# Nanobody variants against a Streptomyces DUF7848 domain-containing protein

Target sequence: MSVRSRMQFVHWSLSIDPDDGTPAYEAACTTCDATSGPSADKRTPELWCLRHAGRTGHTGFRATITTLFRAAPLEGPRPP

Starting nanobody, numbered sequentially along the chain: QVQLVESGGGLVQPRGSLRLSCAASGFTSGISVVSWYRQAPGKEREMVSTIFIGNGTTNYSDSVKGRFTISRDNAKNTVYLHMNSLKPEDTAVYYCNAVWRGTTPWGQGTQVTVSS

Here is the predicted structure of the unmutated complex.
Amino acid sequence: MSVRSRMQFVHWSLSIDPDDGTPAYEAACTTCDATSGPSADKRTPELWCLRHAGRTGHTGFRATITTLFRAAPLEGPRPP
Amino acid sequence: QVQLVESGGGLVQPRGSLRLSCAASGFTSGISVVSWYRQAPGKEREMVSTIFIGNGTTNYSDSVKGRFTISRDNAKNTVYLHMNSLKPEDTAVYYCNAVWRGTTPWGQGTQVTVSS
């Protein structure tokens, strides 16, 4: 007995882009407009914050992490 | 491997203008953000401006807002820093860097000197 069914064969996955998805880490002082600038290494802005606090006495910081996502269709659904 | 090369520095009078270039070569796929920094003698390197390649978002330090503009030429893999209304305080070596595939490569720097 064959049964014709209507199926959506496309489901989406979302992933961090393996070529371009490296996070960019940045810190900014909330007292002044100074920033560390973006870095691939999260420790770089953390060290920048400590140096900035030592130099200025400013102690509040905002961290920003920027990544790229890539959506891709999956192969069709797996049969049960 | 990606390589970044800065150019366009030089000697300029106060209130003058310069355009710096950060040219990327080699395997340039994967650059997510390009930034300009500067370092004057005896001072720490400081961020000047940033451009995110994916959405074009730009940021500037307070010291350069309204005077400097960062832009990108997609066809040439080049990011520019347009510097206007230059002051002696802008004298520094200007560096670009990028976030690229889990690393942060830097250029060699270009000297900008604003005469006093």

The structures and binding changes described here are all computational predictions, not measurements.

## Around the target's P38 and A40

The first variant, T104->S in CDR3, is predicted to bind better than the starting nanobody and becomes the current lead. Serine keeps threonine's hydrogen bond to the backbone of target A40, so the methyl group seems dispensable. Binder V99 loses its packing against target A24, and the contacts leave the gain unexplained.

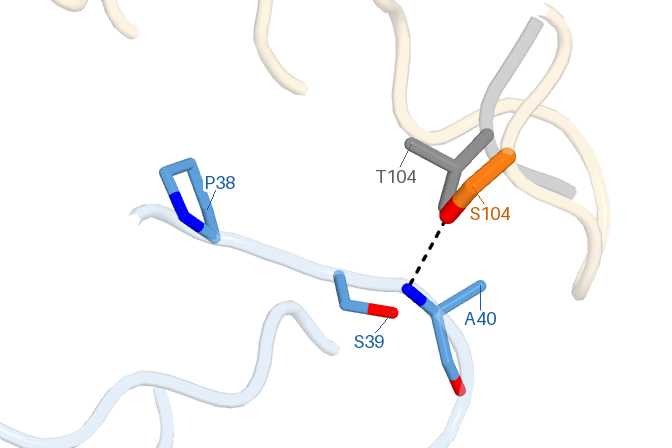
T104->S near target P38, S39 and A40, with the old side chain gray, the new one orange and target residues blue. Throughout, dashed lines are the polar contacts of just the one model drawn; the text follows the consensus of the predictions, so the two can differ.

With G54->L, G102->D and S104->K together, predicted affinity falls sharply. The glycines only graze the target, G54 at D20 and L68 and G102 at T22 and A40, while S104 supplies the bond to A40. All three replacements add bulk, but no reliable pose emerges to show which is responsible.

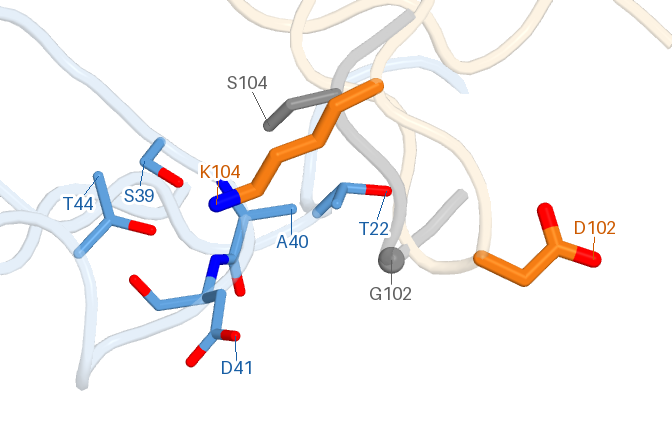
S104->K and G102->D laid onto the lead's pose, near target T22, S39, A40 and D41.

The pair V33->W and N55->D ranks better and is carried forward. Tryptophan in CDR1 rests on target P38 as valine did, and its broad ring plausibly suits the proline. Position 55 has no stable contact before or after, though neither mutation is tested alone. Binder F52 shifts from target T66 to L68, V99 regains A24, and G30 and S32 lose hydrogen bonds to the backbone of target D19 and T22.

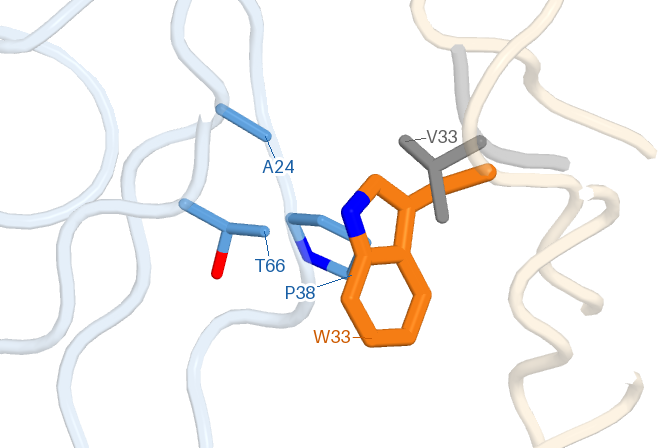
V33->W with target A24, P38 and T66.

Combining N97->R and S104->M gives a much weaker expected binder. In the lead, N97 lightly brushes target P38. Arginine may crowd that spot, and methionine lacks the hydroxyl that S104 offers to A40, but the model cannot place this variant with confidence.

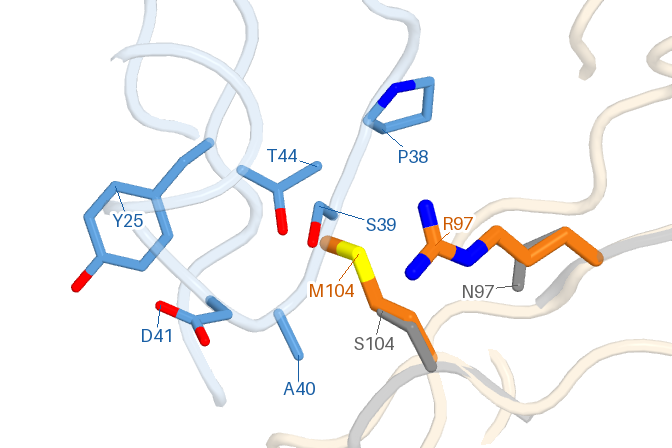
S104->M and N97->R overlaid on the lead's pose, beside target Y25, P38, S39 and A40.

S29->G with S104->T is predicted to bind more weakly. Neither residue at 29 holds a contact. Threonine keeps the A40 bond and adds one to target S39, and binder E44 forms a salt bridge with target R55, while V99 slips off A24. The extra polar contacts bring no net benefit, and the result agrees with the earlier preference for serine at 104.

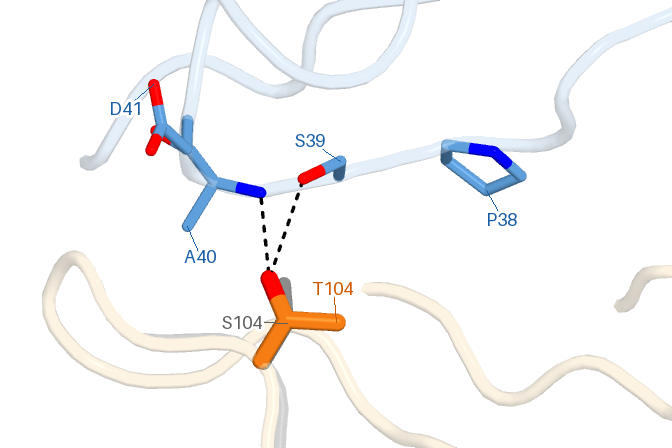
S104->T beside target P38, S39, A40 and D41.

V99->T alone ranks far worse. Valine packs against target A24, P38, S39 and A40, and threonine swaps one of its methyl groups for a hydroxyl, leaving no dependable pose. Since the shape hardly changes, this site probably needs a nonpolar side chain: a hydroxyl here would shed water, perhaps without finding a partner.

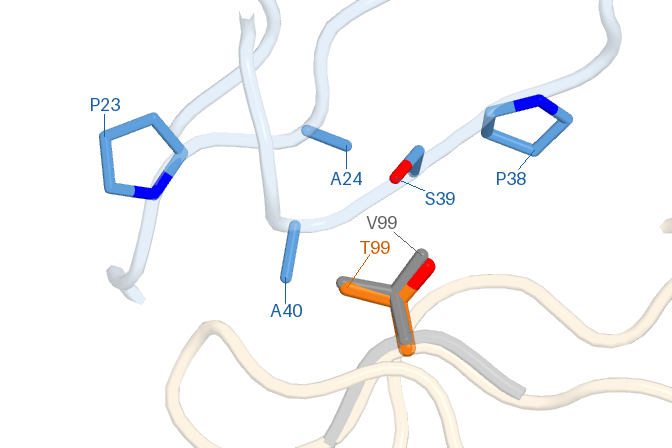
V99->T placed on the lead's pose, among target A24, P38, S39 and A40.

## The target's D19 to T22 loop and its neighbors

Predicted affinity falls with G102->S. The glycine backbone hydrogen-bonds to target T22, whereas serine only skims T22 and A40, and V99 loses A24. Glycine may allow a backbone shape or a close approach that even a small side chain hinders.

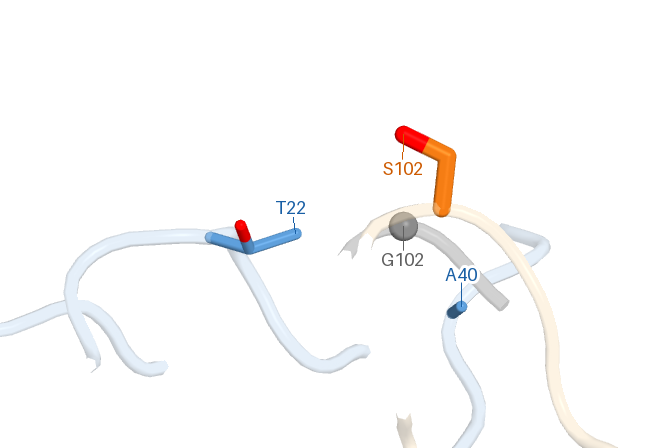
G102->S next to target T22 and A40.

The G30->Y variant is predicted to bind worse. Glycine sits at the fringe of target D19 and D20. Tyrosine packs against D19, but V99 again loses A24. An aromatic ring may be a poor trade for CDR1 flexibility beside this acidic loop.

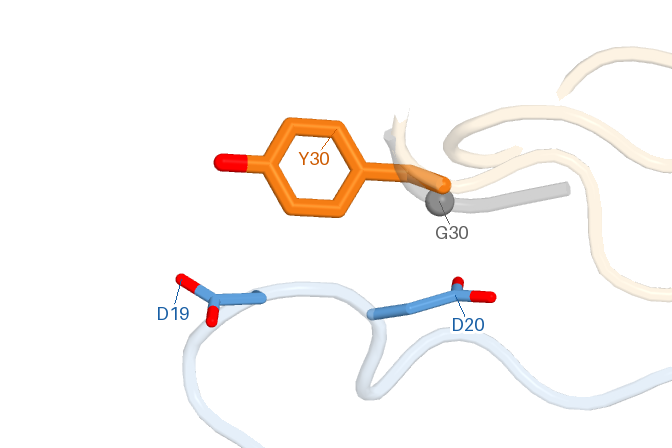
G30->Y with target D19 and D20.

Together, G30->N, I31->K and G102->L rank far below the current lead. G30 and I31 have only glancing contact with the target's aspartates, and although lysine could complement their charge, no credible pose results. Replacing G102, with its bond to T22, is one suspect, given the outcome with serine.

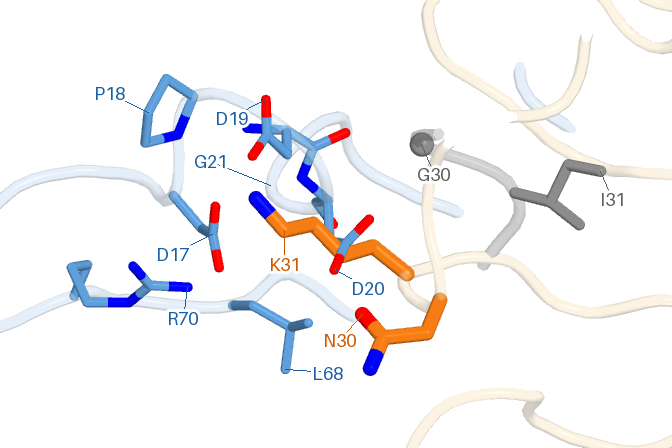
I31->K and G30->N superimposed on the lead's pose, near target D17, D19, D20 and L68.

S29->D plus I31->F is expected to be a weaker binder. Position 29 still makes no lasting contact, and phenylalanine gives up isoleucine's faint touch on target D20. The E44 salt bridge to target R55 appears without rescuing the variant. Added negative charge near an acidic loop could hurt, but the contacts do not establish that.

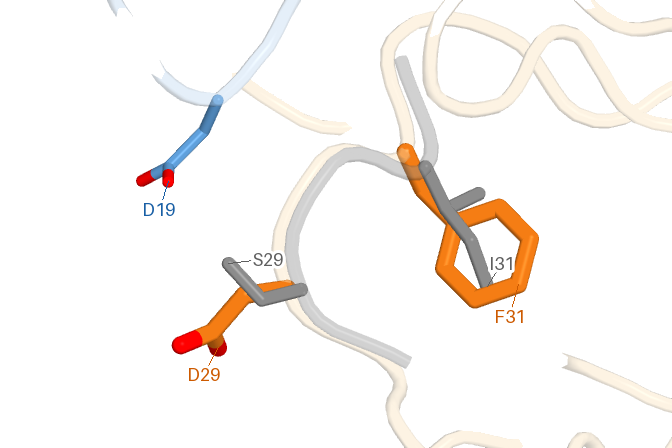
I31->F and S29->D near target D19.

For G30->F, R101->S and S104->K, predicted affinity drops steeply and the pose is uncertain. In the lead, G30 grazes target D19 and D20, and R101 grazes D19 and T22. The variant puts another ring at 30, removes a positive charge near the aspartates and loses the hydroxyl at 104. Any of these could contribute.

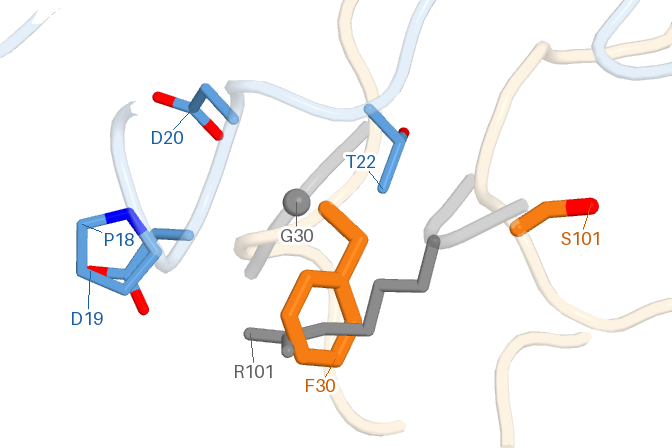
G30->F and R101->S laid onto the lead's pose, by target P18, D19, D20 and T22.

The combination S32->R, F52->V and V99->N is predicted to bind far more weakly, and in a different pose. Arginine packs and forms a salt bridge with target D20, where serine had no regular partner. Position 52 moves from target L68 to P38, and asparagine at 99 retains only a trace of contact with A40. Losing valine's nonpolar packing probably outweighs the salt bridge, although the smaller residue at 52 may matter too.

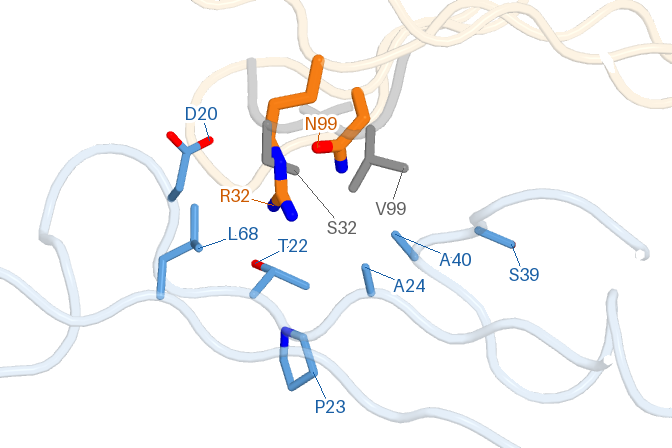
V99->N and S32->R with target D20, A24, S39, A40 and L68.

V99->I with S104->T ranks worse. Isoleucine covers the same four target residues as valine, threonine keeps the A40 bond, and E44 pairs with target R55. The contacts show no clear cause. Because threonine at 104 has already fared less well than serine, the decline cannot be pinned on isoleucine.

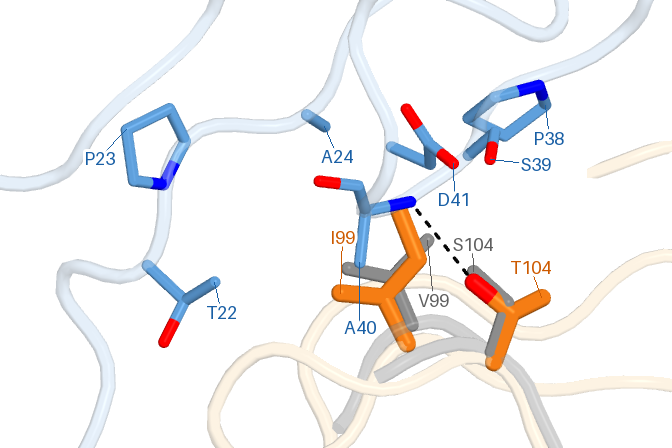
V99->I and S104->T around target A24, P38, S39 and A40.

S29->N leaves predicted affinity about the same, so the lead keeps its serine. Asparagine gains a hydrogen bond to target D19 where there was no consistent contact. Such a bond, if exposed, may merely replace one with water.

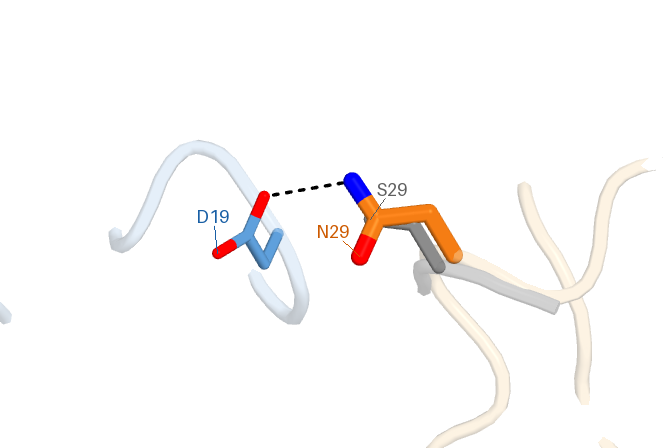
S29->N beside target D19.

## CDR contacts from the target's A40 to L68

V99->R is expected to be a far weaker binder, and the model finds no convincing pose for it. A long, charged side chain replaces the compact one lying against target A24, P38, S39 and A40. As with threonine, the likely problem is polarity in a nonpolar contact, here compounded by size.

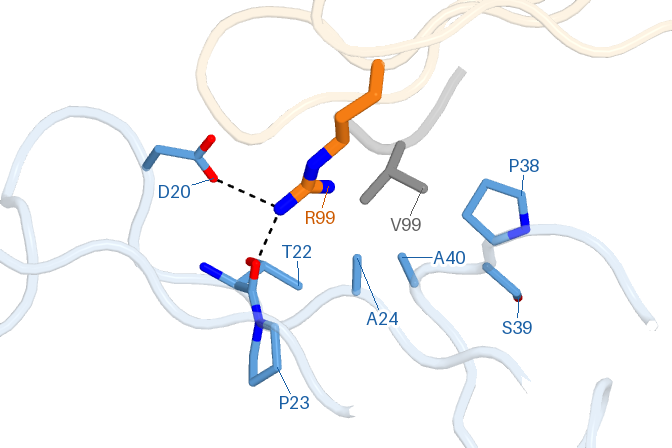
V99->R overlaid on the lead's pose, among target T22, A24, P38, S39 and A40.

Two arginines, S29->R and S104->R, also rank much worse, with no trustworthy pose. S29 has no firm contact to lose, while S104 bonds to the backbone of target A40. Every variant with a long residue at 104 has fared badly, which suggests limited room, though each also carries other mutations.

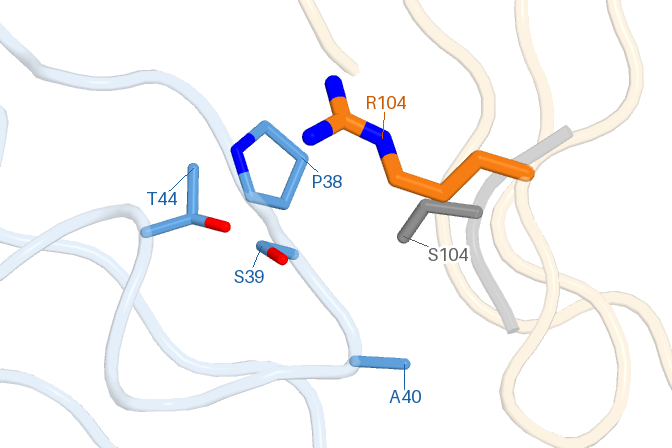
S104->R placed on the lead's pose, near target P38, S39, A40 and T44.

With G30->S, S32->N and G54->V, the nanobody is predicted to bind more tightly, and all three enter the current lead. S30 stays marginal, just reaching target D20. Positions 32 and 54 previously had no steady partners, and now N32 packs against D20 and V54 against target L68, a natural nonpolar match. Binder W33 and F52 both gain target T66, while V99 lets go of A24. The broader packing plausibly explains the gain, but no single mutation can be credited.

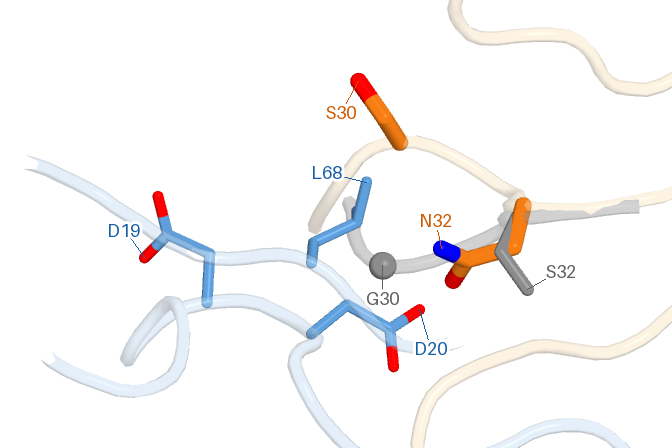
S32->N and G30->S with target D19, D20 and L68.

S35->K, N97->W and W100->N together send predicted affinity far down, leaving no well-defined pose. Binder S35 and N97 both lie at the edge of target P38, where lysine and tryptophan may not fit. W100 has no persistent target contact, but could help shape CDR3.

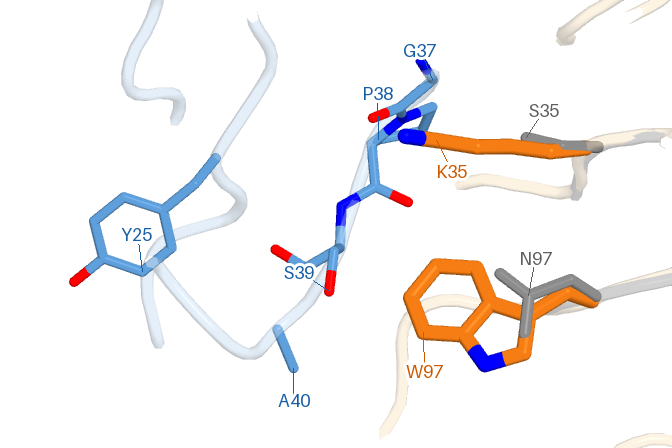
N97->W and S35->K superimposed on the lead's pose, near target Y25, G37, P38 and S39.

## What the target favors

The best design overall carries G30->S, S32->N, V33->W, G54->V, N55->D and T104->S. It ranks far better than the start, and its predicted interface is moderately confident.

Final sequence: QVQLVESGGGLVQPRGSLRLSCAASGFTSSINWVSWYRQAPGKEREMVSTIFIVDGTTNYSDSVKGRFTISRDNAKNTVYLHMNSLKPEDTAVYYCNAVWRGTSPWGQGTQVTVSS

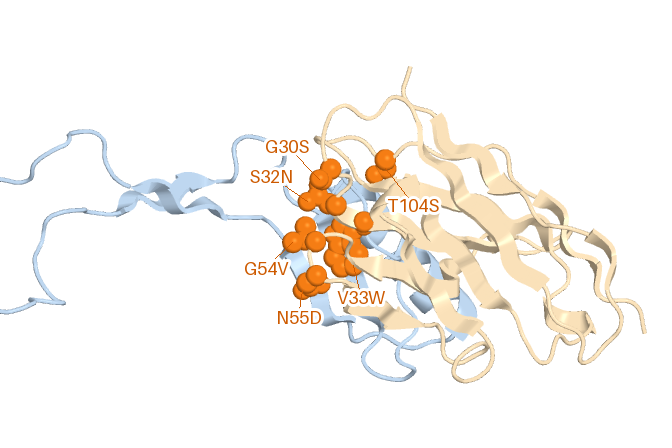
The final complex, with the target pale blue, the binder pale orange and side chains that differ from the start as orange spheres.

The predictions favor nonpolar packing around target P38. Binder V99 covers P38, S39 and A40, and W33 spans A24, P38 and T66. F52 and V54 extend this surface over target T66 and L68, while N32 rests against D20. From the framework, Y37 hydrogen-bonds to the backbone of target S36 and M47 packs on target T35.

The best-supported choices are a compact hydrophobic residue at 99, glycine at 102, and serine at 104 to bond with the backbone of target A40. The evidence for W33, V54 and N32 comes only from combined mutations.

The predictions argue against polar or charged residues at 99 and an aromatic ring at 30. Less directly, they disfavor long side chains at 104 and bulky ones at 35 and 97. Extra polar contacts are no guarantee of progress: variants that add a hydrogen bond to target D19 or a salt bridge to target D20 or R55 rank no better than the lead they come from.